Designing a minibinder against the nitroreductase MhqN

A tryptophan, the only one in the sequence studied here, sits on a strand of the bacterial NAD(P)H nitroreductase MhqN. It belongs to a broad site made of nonpolar helix faces, strands and loops. Our 92-residue minibinder lays helices against this site, pairs a strand with the target's sheet and runs a long loop across the surface.

The target sequence: MCCSRKESLAKLDKVTPCRYGAPTCLVVAFDKNSVFTYPGGKRDSGVEDAAIVATHLMLAAANAGVDSCWLNFFDPDELAKELGLPENEEVLMILDLGYAAEGAGPLANHGSRKPLSETVAYL

The starting binder: GAAEMRAFNAAVERILEAVSPLMERNFRNVRIYVPQADPDDPTDLNPRHQPAQGDGIAHGSLTTEELRRIARALKAAARETGREDLFPALFS

Predicted complex (target, then binder):
């Protein structure tokens, strides 16, 4: 059944306040039934598979001269429901695409980083 | 304006095409959905937007310039070693 395309961004805005007028959003999801289950049975690859694709989307956007922003402030189940996604799919994130407004910039603490002694451990 | 939006939409298509081989070969379990604007509400069709600036509400910890620098470095390294196959989204 054909769904009206005009309703999709309005549906997204019902679930998150964080689109900030971006004209295009990419909703990245994965099929929970098609994942690698790690030995031990406690983890699978679903989130990481989707995150790898999402990271490639960010790099491809930069390569094309497009600004992007990773959004995670939303209920993934409500978004999947609003968009009518298949029941076996889980939303990982939304990637906003556009161009930064004039005067937009990173937060004051953007350049802050931890020393290697806090982020790297040799075993 | 209209010309700016056409260029932006063309760039979005190139982004999706760049990532498509990765999804078709390696990550067939991943889907990308593209919500469409309301054609009866043209105020949402401006390609300029303000990114989220709040603490952890929405974030890209890397700016576009930082991402471009990384992309350029990866492309250079891949070309020098003959391993463009490792980064299909950067060579489409």
């Amino acid at each position: 059944m054909c769904c009206s395309r005009k309703e999709s961004l309005a549906k997204l805005d019902k679930v998150t306040p964080c689109r900030y007028g971006a004209p295009t959003c990419l909703v990245v999801a994965f099929d929970k039934n098609s994942v690698f289950t790690y030995p031990g049975g406690k983890r699978d690859s679903g989130v990481e598979d989707a995150a790898i694709v999402a990271t490639h989307l960010m790099l491809a956007a930069a390569n094309a001269g497009v600004d992007s922003c990773w959004l995670n402030f939303f209920d993934p189940d409500e978004l999947a429901k609003e968009l009518g996604l298949p029941e076996n799919e889980e939303v990982l994130m939304i990637l906003d695409l556009g161009y930064a407004a004039e005067g937009a910039g990173p937060l004051a603490n953007h350049g802050s980083r931890k020393p290697l002694s806090e982020t790297v451990a040799y075993l | 304006g209209a010309a700016e939006m056409r260029a932006f939409n063309a760039a979005v298509e190139r982004i999706l095409e760049a990532v498509s081989p990765l999804m078709e070969r390696n990550f067939r379990n991943v889907r990308i959905y593209v919500p469409q604007a309301d054609p009866d509400d043209p105020t949402d069709l401006n390609p300029r937007h303000q990114p989220a600036q709040g603490d952890g509400i929405a974030h890209g910890s890397l700016t576009t310039e930082e991402l471009r620098r990384i992309a350029r470095a990866l492309k250079a390294a891949a070309r020098e070693t003959g391993r463009e196959d490792l980064f299909p989204a950067l060579f489409s």

All structures and outcomes here come from computation, and none from experiment. Each variant edits the template, meaning the best binder so far, and is compared with it.

What happens with A to I at position 11 and D to W at position 38? The ranking hardly moves. On the binder's first helix, the isoleucine only grazes the target's A64, V66 and Y99. The loop tryptophan reaches the target's K6, where aspartate had no lasting partner, but the template stays.

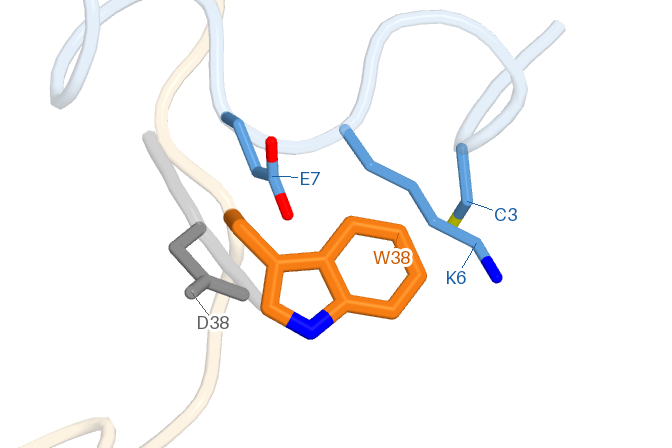
D to W at position 38 near the target's C3, K6 and E7, with the old side chain gray, the new one orange and target residues blue. Only one of the repeated predictions is pictured each time, with dashes for its possible hydrogen bonds; the discussion ignores those that don't recur across predictions.

How does H to F at position 49 fare? It ranks better and becomes the template. The loop histidine lay against the target's A22 and G98, with backbone hydrogen bonds to Y99 and A101. Phenylalanine keeps all that and also meets the target's Y20, G21, D67, D96, Y99 and A100. The larger, less polar ring probably fills this recess more snugly. Next door, the binder's Q50 gains a backbone bond to the target's Y20.

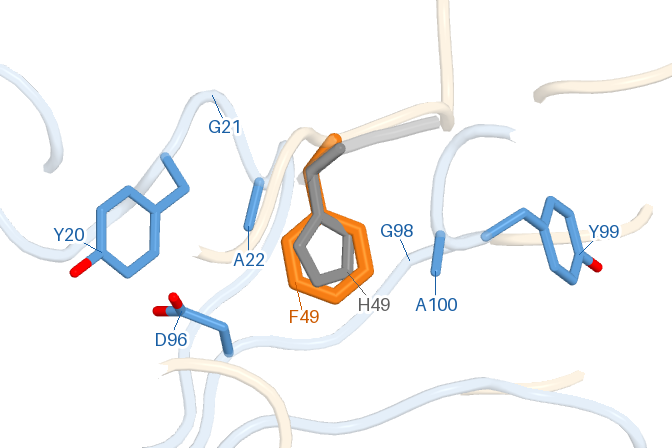
H to F at position 49 among the target's Y20, G21, A22, D96, G98, Y99 and A100.

What about L to F at position 16 with I to F at position 70? No change in affinity is expected. The binder's first helix still meets the target's L26 through position 16, and its second still meets the target's L59 through position 70. The bigger rings find no new partners.

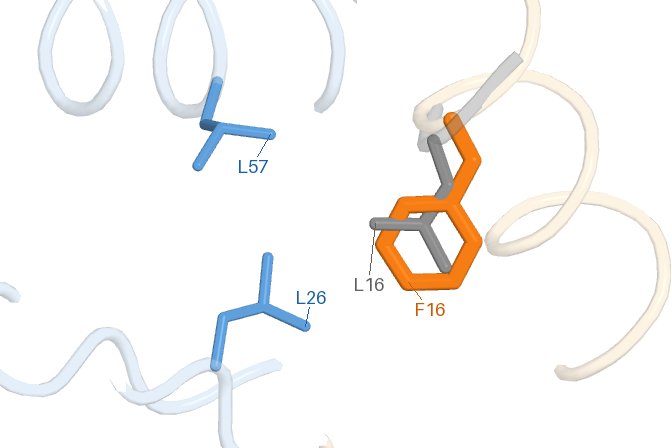
L to F at position 16 beside the target's L26 and L57.

Do F to L at position 8 and P to K at position 35 make a difference? The variant ranks level with the template. Leucine, on the first helix, gives up the target's T24 and L97 and picks up V66. The loop lysine keeps the backbone bond to the target's C25 while shifting from V27 toward L12 and L83. These trades may simply balance.

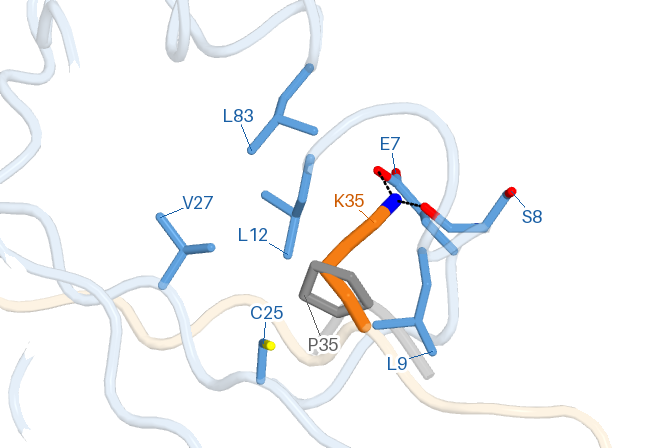
P to K at position 35, with the target's S8, L12, C25, V27 and L83.

Where do A to M at position 11 and I to F at position 15 lead? They leave the ranking about where it was. Methionine settles against the target's A64 and V66, which alanine only brushed. A helical turn away, phenylalanine leaves those same residues for the target's L26 and L97, keeping A60 and A61. Contact seems mostly to be redistributed.

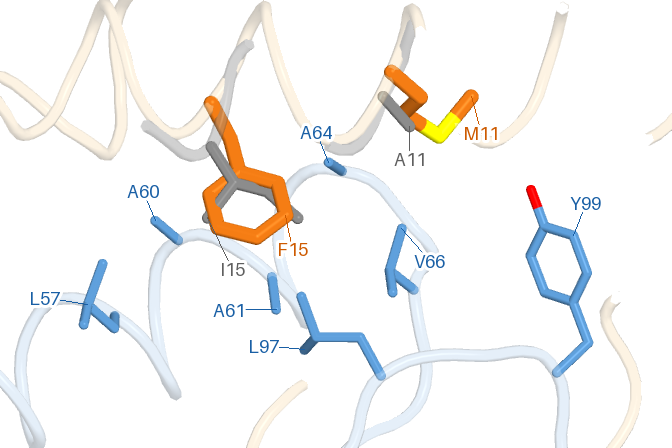
A to M at position 11 and I to F at position 15, near the target's A60, A61, A64, V66 and L97.

What comes of F to L at position 27 and H to R at position 59? The pair is expected neither to help nor to hurt. Leucine covers the same target helix residues as the ring did: D49, I52 and V53. The loop histidine only skimmed the target's tryptophan, W70, and arginine finds no consistent partner.

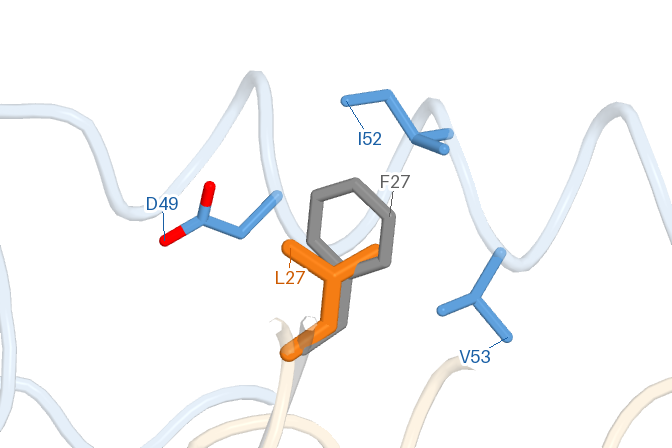
F to L at position 27 against the target's D49, I52 and V53.

How about E to D at position 66 and F to I at position 91? Predicted affinity holds steady. The shorter acid on the binder's second helix keeps the hydrogen bond to the target's H110, though it no longer rests against that residue. Position 91 makes no lasting target contact in either form.

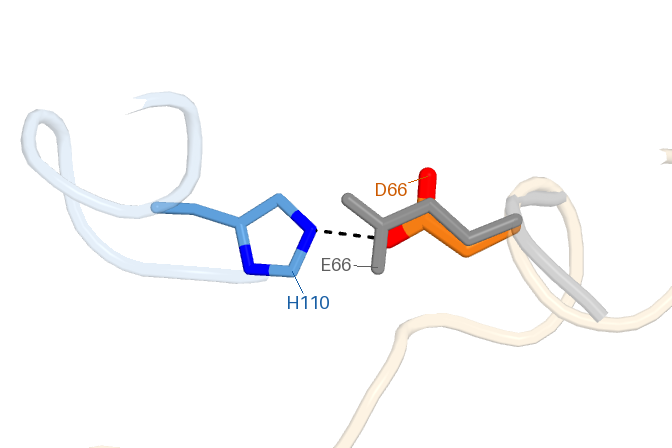
E to D at position 66 beside the target's H110.

Does G to Q at position 54 change anything? The ranking is essentially the same. This loop position only brushes the target's L107, with or without a side chain.

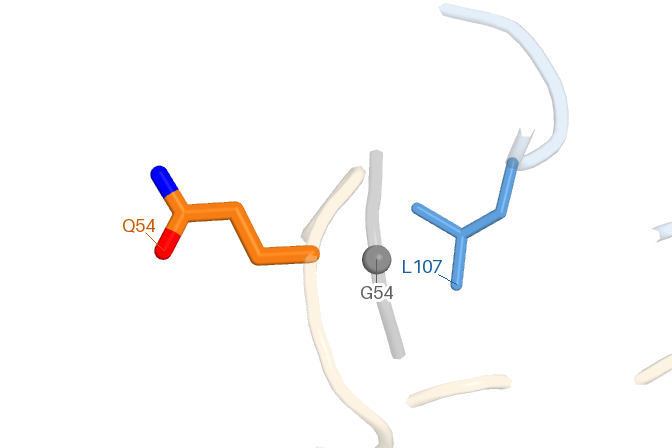
G to Q at position 54 near the target's L107.

And A to E at position 58? It ranks alongside the template. The loop alanine sat just within reach of the target's W70, and glutamate has no stable contact, so its charge appears to go unused.

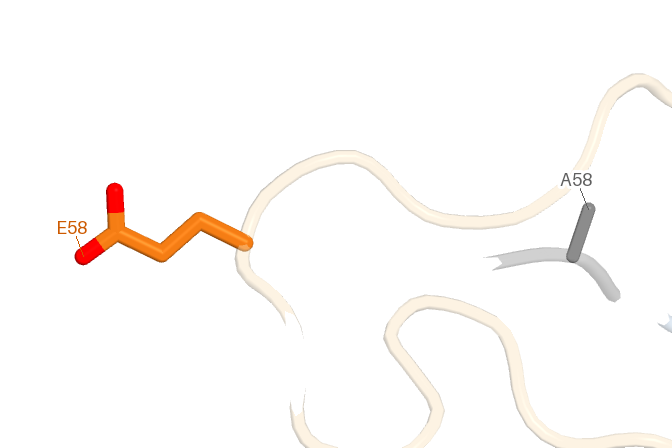
A to E at position 58, with the old binder overlaid on the new pose and no target residue near enough to draw.

What follows from A to F at position 37 and R to Y at position 48? Together they make no appreciable difference to the ranking. Tyrosine lies against the target's Y99, as arginine did. Phenylalanine reaches the target's R5, but alanine's backbone bond to P23 disappears, as does the bond from the binder's P35 to the target's C25. Neither loop edit is kept.

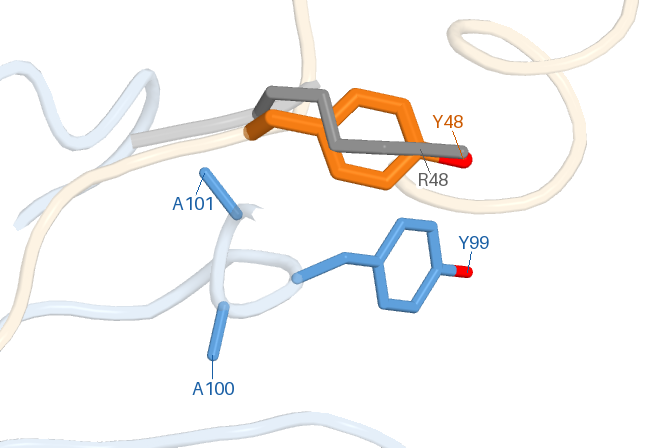
R to Y at position 48 by the target's Y99, A100 and A101.

What does L to E at position 16 do? It is predicted to leave affinity much as it is. Leucine rested on the target's L26, which glutamate scarcely reaches. An acid would normally be a poor match for such a nonpolar partner, so the tolerance of both glutamate and phenylalanine suggests that this contact contributes little.

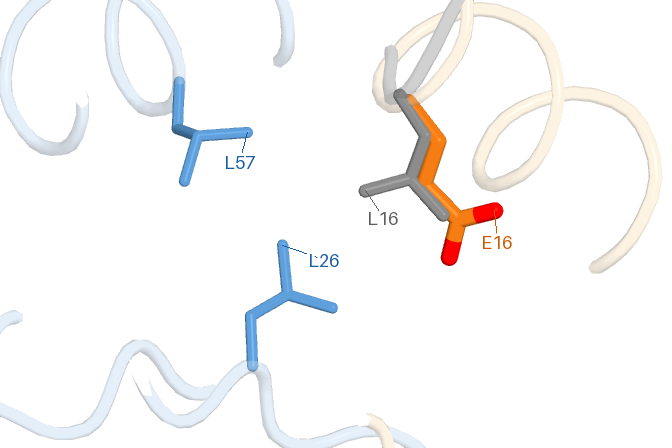
L to E at position 16 near the target's L26 and L57.

How does I to L at position 32 turn out? The variant and the template rank about equally. This residue on the binder's strand keeps the target's L57 and exchanges L26 for V28. Either isomer apparently suits these nonpolar surroundings.

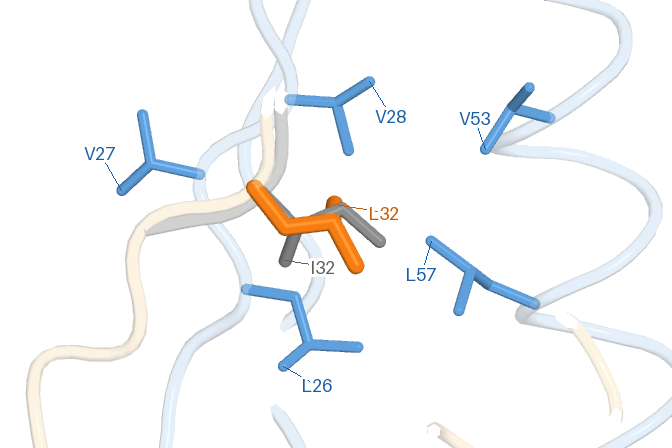
I to L at position 32 among the target's L26, V27, V28, V53 and L57.

What is the effect of A to I at position 37 with P to D at position 39? There is no real movement in the ranking. Position 37 again loses its backbone bond to the target's P23, and aspartate drops proline's contact with the target's R5. The binder's N9, P35 and Q36 make fresh contacts with that arginine, perhaps compensating.

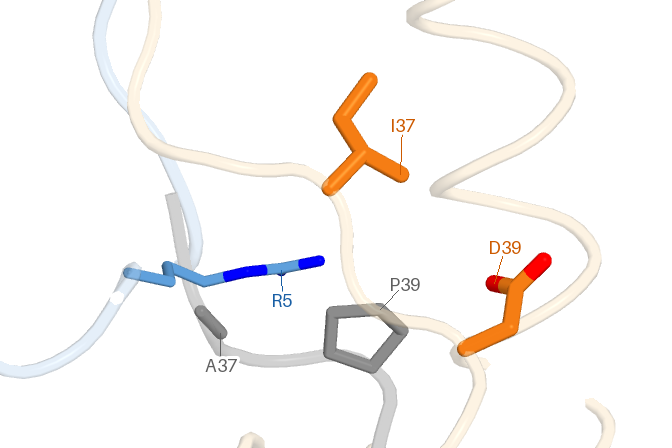
A to I at position 37 and P to D at position 39 near the target's R5, with the old binder overlaid on the new pose.

What about P to W at position 35 and I to Y at position 57? They are expected to leave affinity unchanged. Tryptophan keeps the backbone bond to the target's C25 and spreads over the target helix from E7 to L12, also reaching L83. The loop tyrosine meets the target's F73, where isoleucine only grazed C69 and W70. The contacts do not explain why this wider coverage brings no gain.

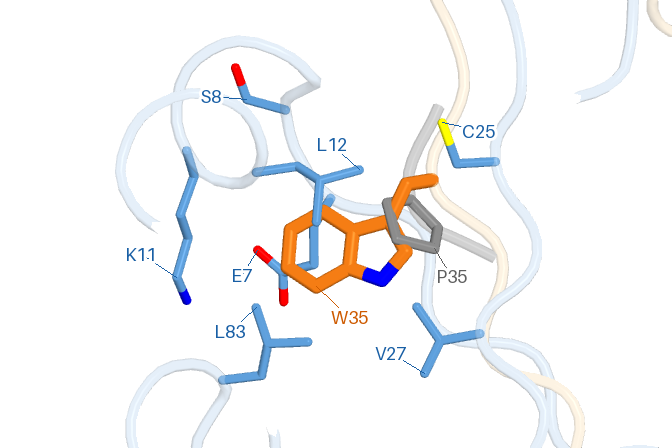
P to W at position 35, with the target's E7, S8, K11, L12, C25, V27 and L83.

How do R to Y at position 48 and T to N at position 64 fare? The pair is expected to enhance affinity, and both edits join F49 in the template. Tyrosine again takes over arginine's contact with the target's Y99. On the binder's second helix, threonine hydrogen-bonded to the target's D67, whereas asparagine lies against D67 and bonds to the backbone of S68. The binder's R68 also gains a salt bridge to that aspartate.

An amide suits an exposed strand backbone, which may be part of the reason. However, the tyrosine and the salt bridge appeared earlier without a gain, and asparagine is never tested alone, so the credit stays with the pair.

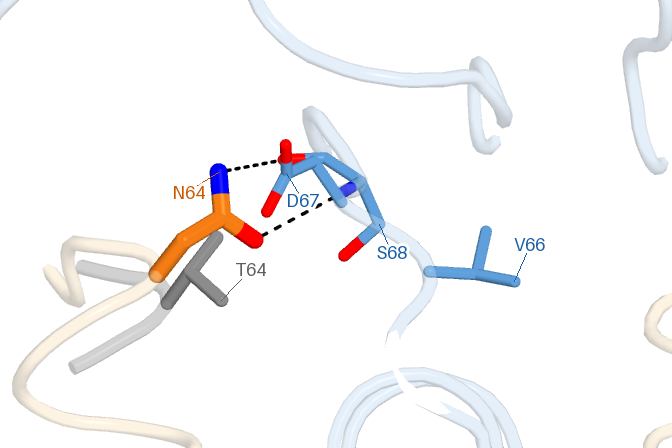
T to N at position 64 beside the target's V66, D67 and S68.

Do A to S at position 58 and A to V at position 89 shift the result? The variant ties, roughly, with the new template. Serine loses alanine's backbone bond to the target's N72. Near the binder's end, valine makes firmer contact with the target's H56 and A60, possibly offsetting that loss.

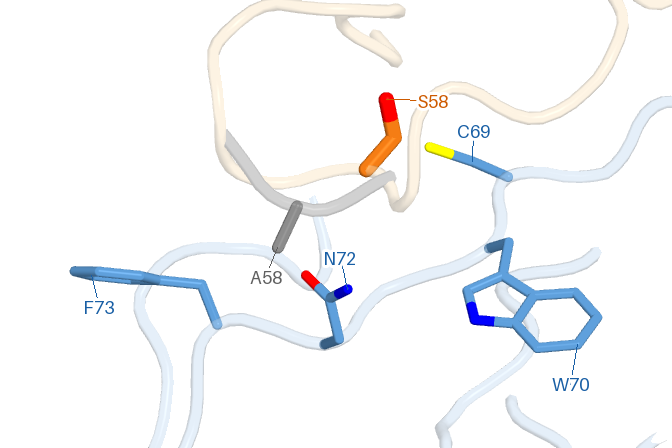
A to S at position 58 near the target's C69, W70, N72 and F73.

What happens with A to E at position 11? It ranks neither better nor worse. Glutamate leans on the target's V66, which alanine hardly reached. Isoleucine and methionine also brought no change in their variants, suggesting a permissive spot at the rim of the interface.

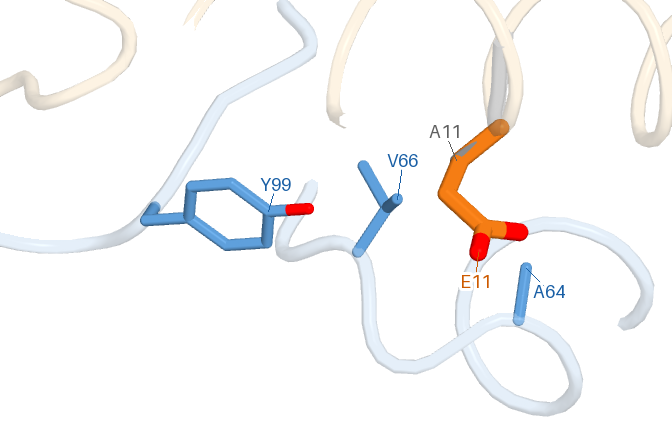
A to E at position 11 near the target's A64, V66 and Y99.

And R to M at position 14 with N to L at position 29? Predicted affinity stays about the same. Methionine loses arginine's faint contact with the target's A64. Just before the binder's strand, leucine gives up asparagine's hydrogen bonds to the target's S34 and D49, keeps the backbone bond to D31 and adds F30 and V35. Nonpolar contact may be standing in for the polar bonds.

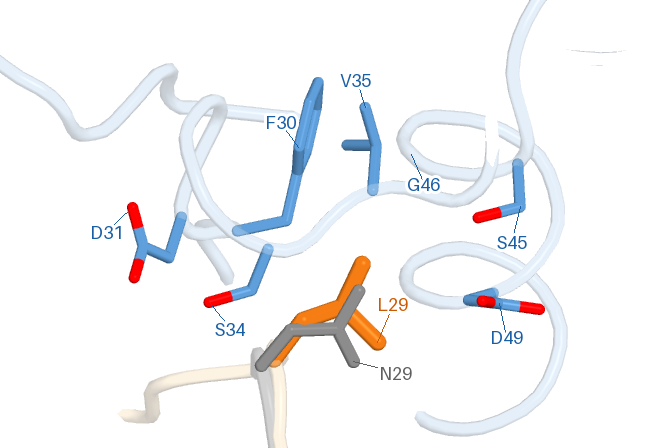
N to L at position 29 among the target's F30, D31, S34, V35 and D49.

The best design overall carries R to Y at position 48, H to F at position 49 and T to N at position 64. It ranks better than the start, and its interface is predicted with confidence.

Its sequence: GAAEMRAFNAAVERILEAVSPLMERNFRNVRIYVPQADPDDPTDLNPYFQPAQGDGIAHGSLTNEELRRIARALKAAARETGREDLFPALFS

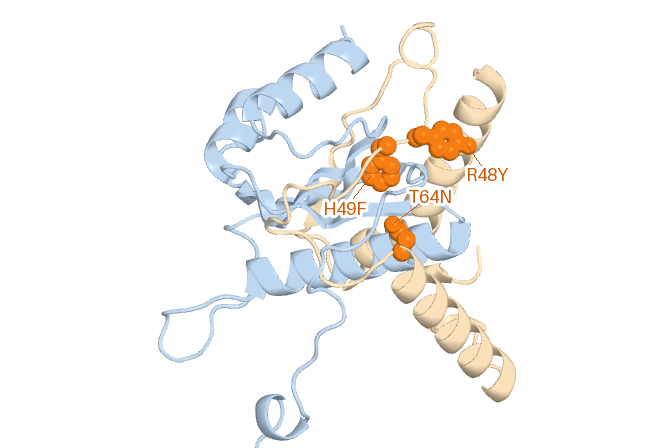
The final complex, with the target pale blue, the binder pale orange and the changed side chains as orange spheres.

What does this target want from a binder? The predictions most clearly favor phenylalanine over histidine at binder position 49, between the target's Y20 to A22 loop and its D96 to A100 stretch. They also favor tyrosine at binder position 48, against the target's Y99, combined with asparagine at 64, bonding to the target's S68 backbone.

The rest of the modelled interface rests on nonpolar side chains at binder positions 8, 12, 15, 19, 23, 27, 30 and 32, with backbone pairing from binder positions 29, 31 and 33 to the target's D31, A29 and V27. At binder position 66, either acid can hydrogen-bond to the target's H110.

No variant is predicted to be clearly worse, so what to avoid is mainly unproductive editing. Added bulk at binder positions 11, 16, 35 and 38 brings no predicted gain in these variants, nor does new charge at 58 or 59. Larger residues at 37 come with lost backbone bonds and no expected benefit.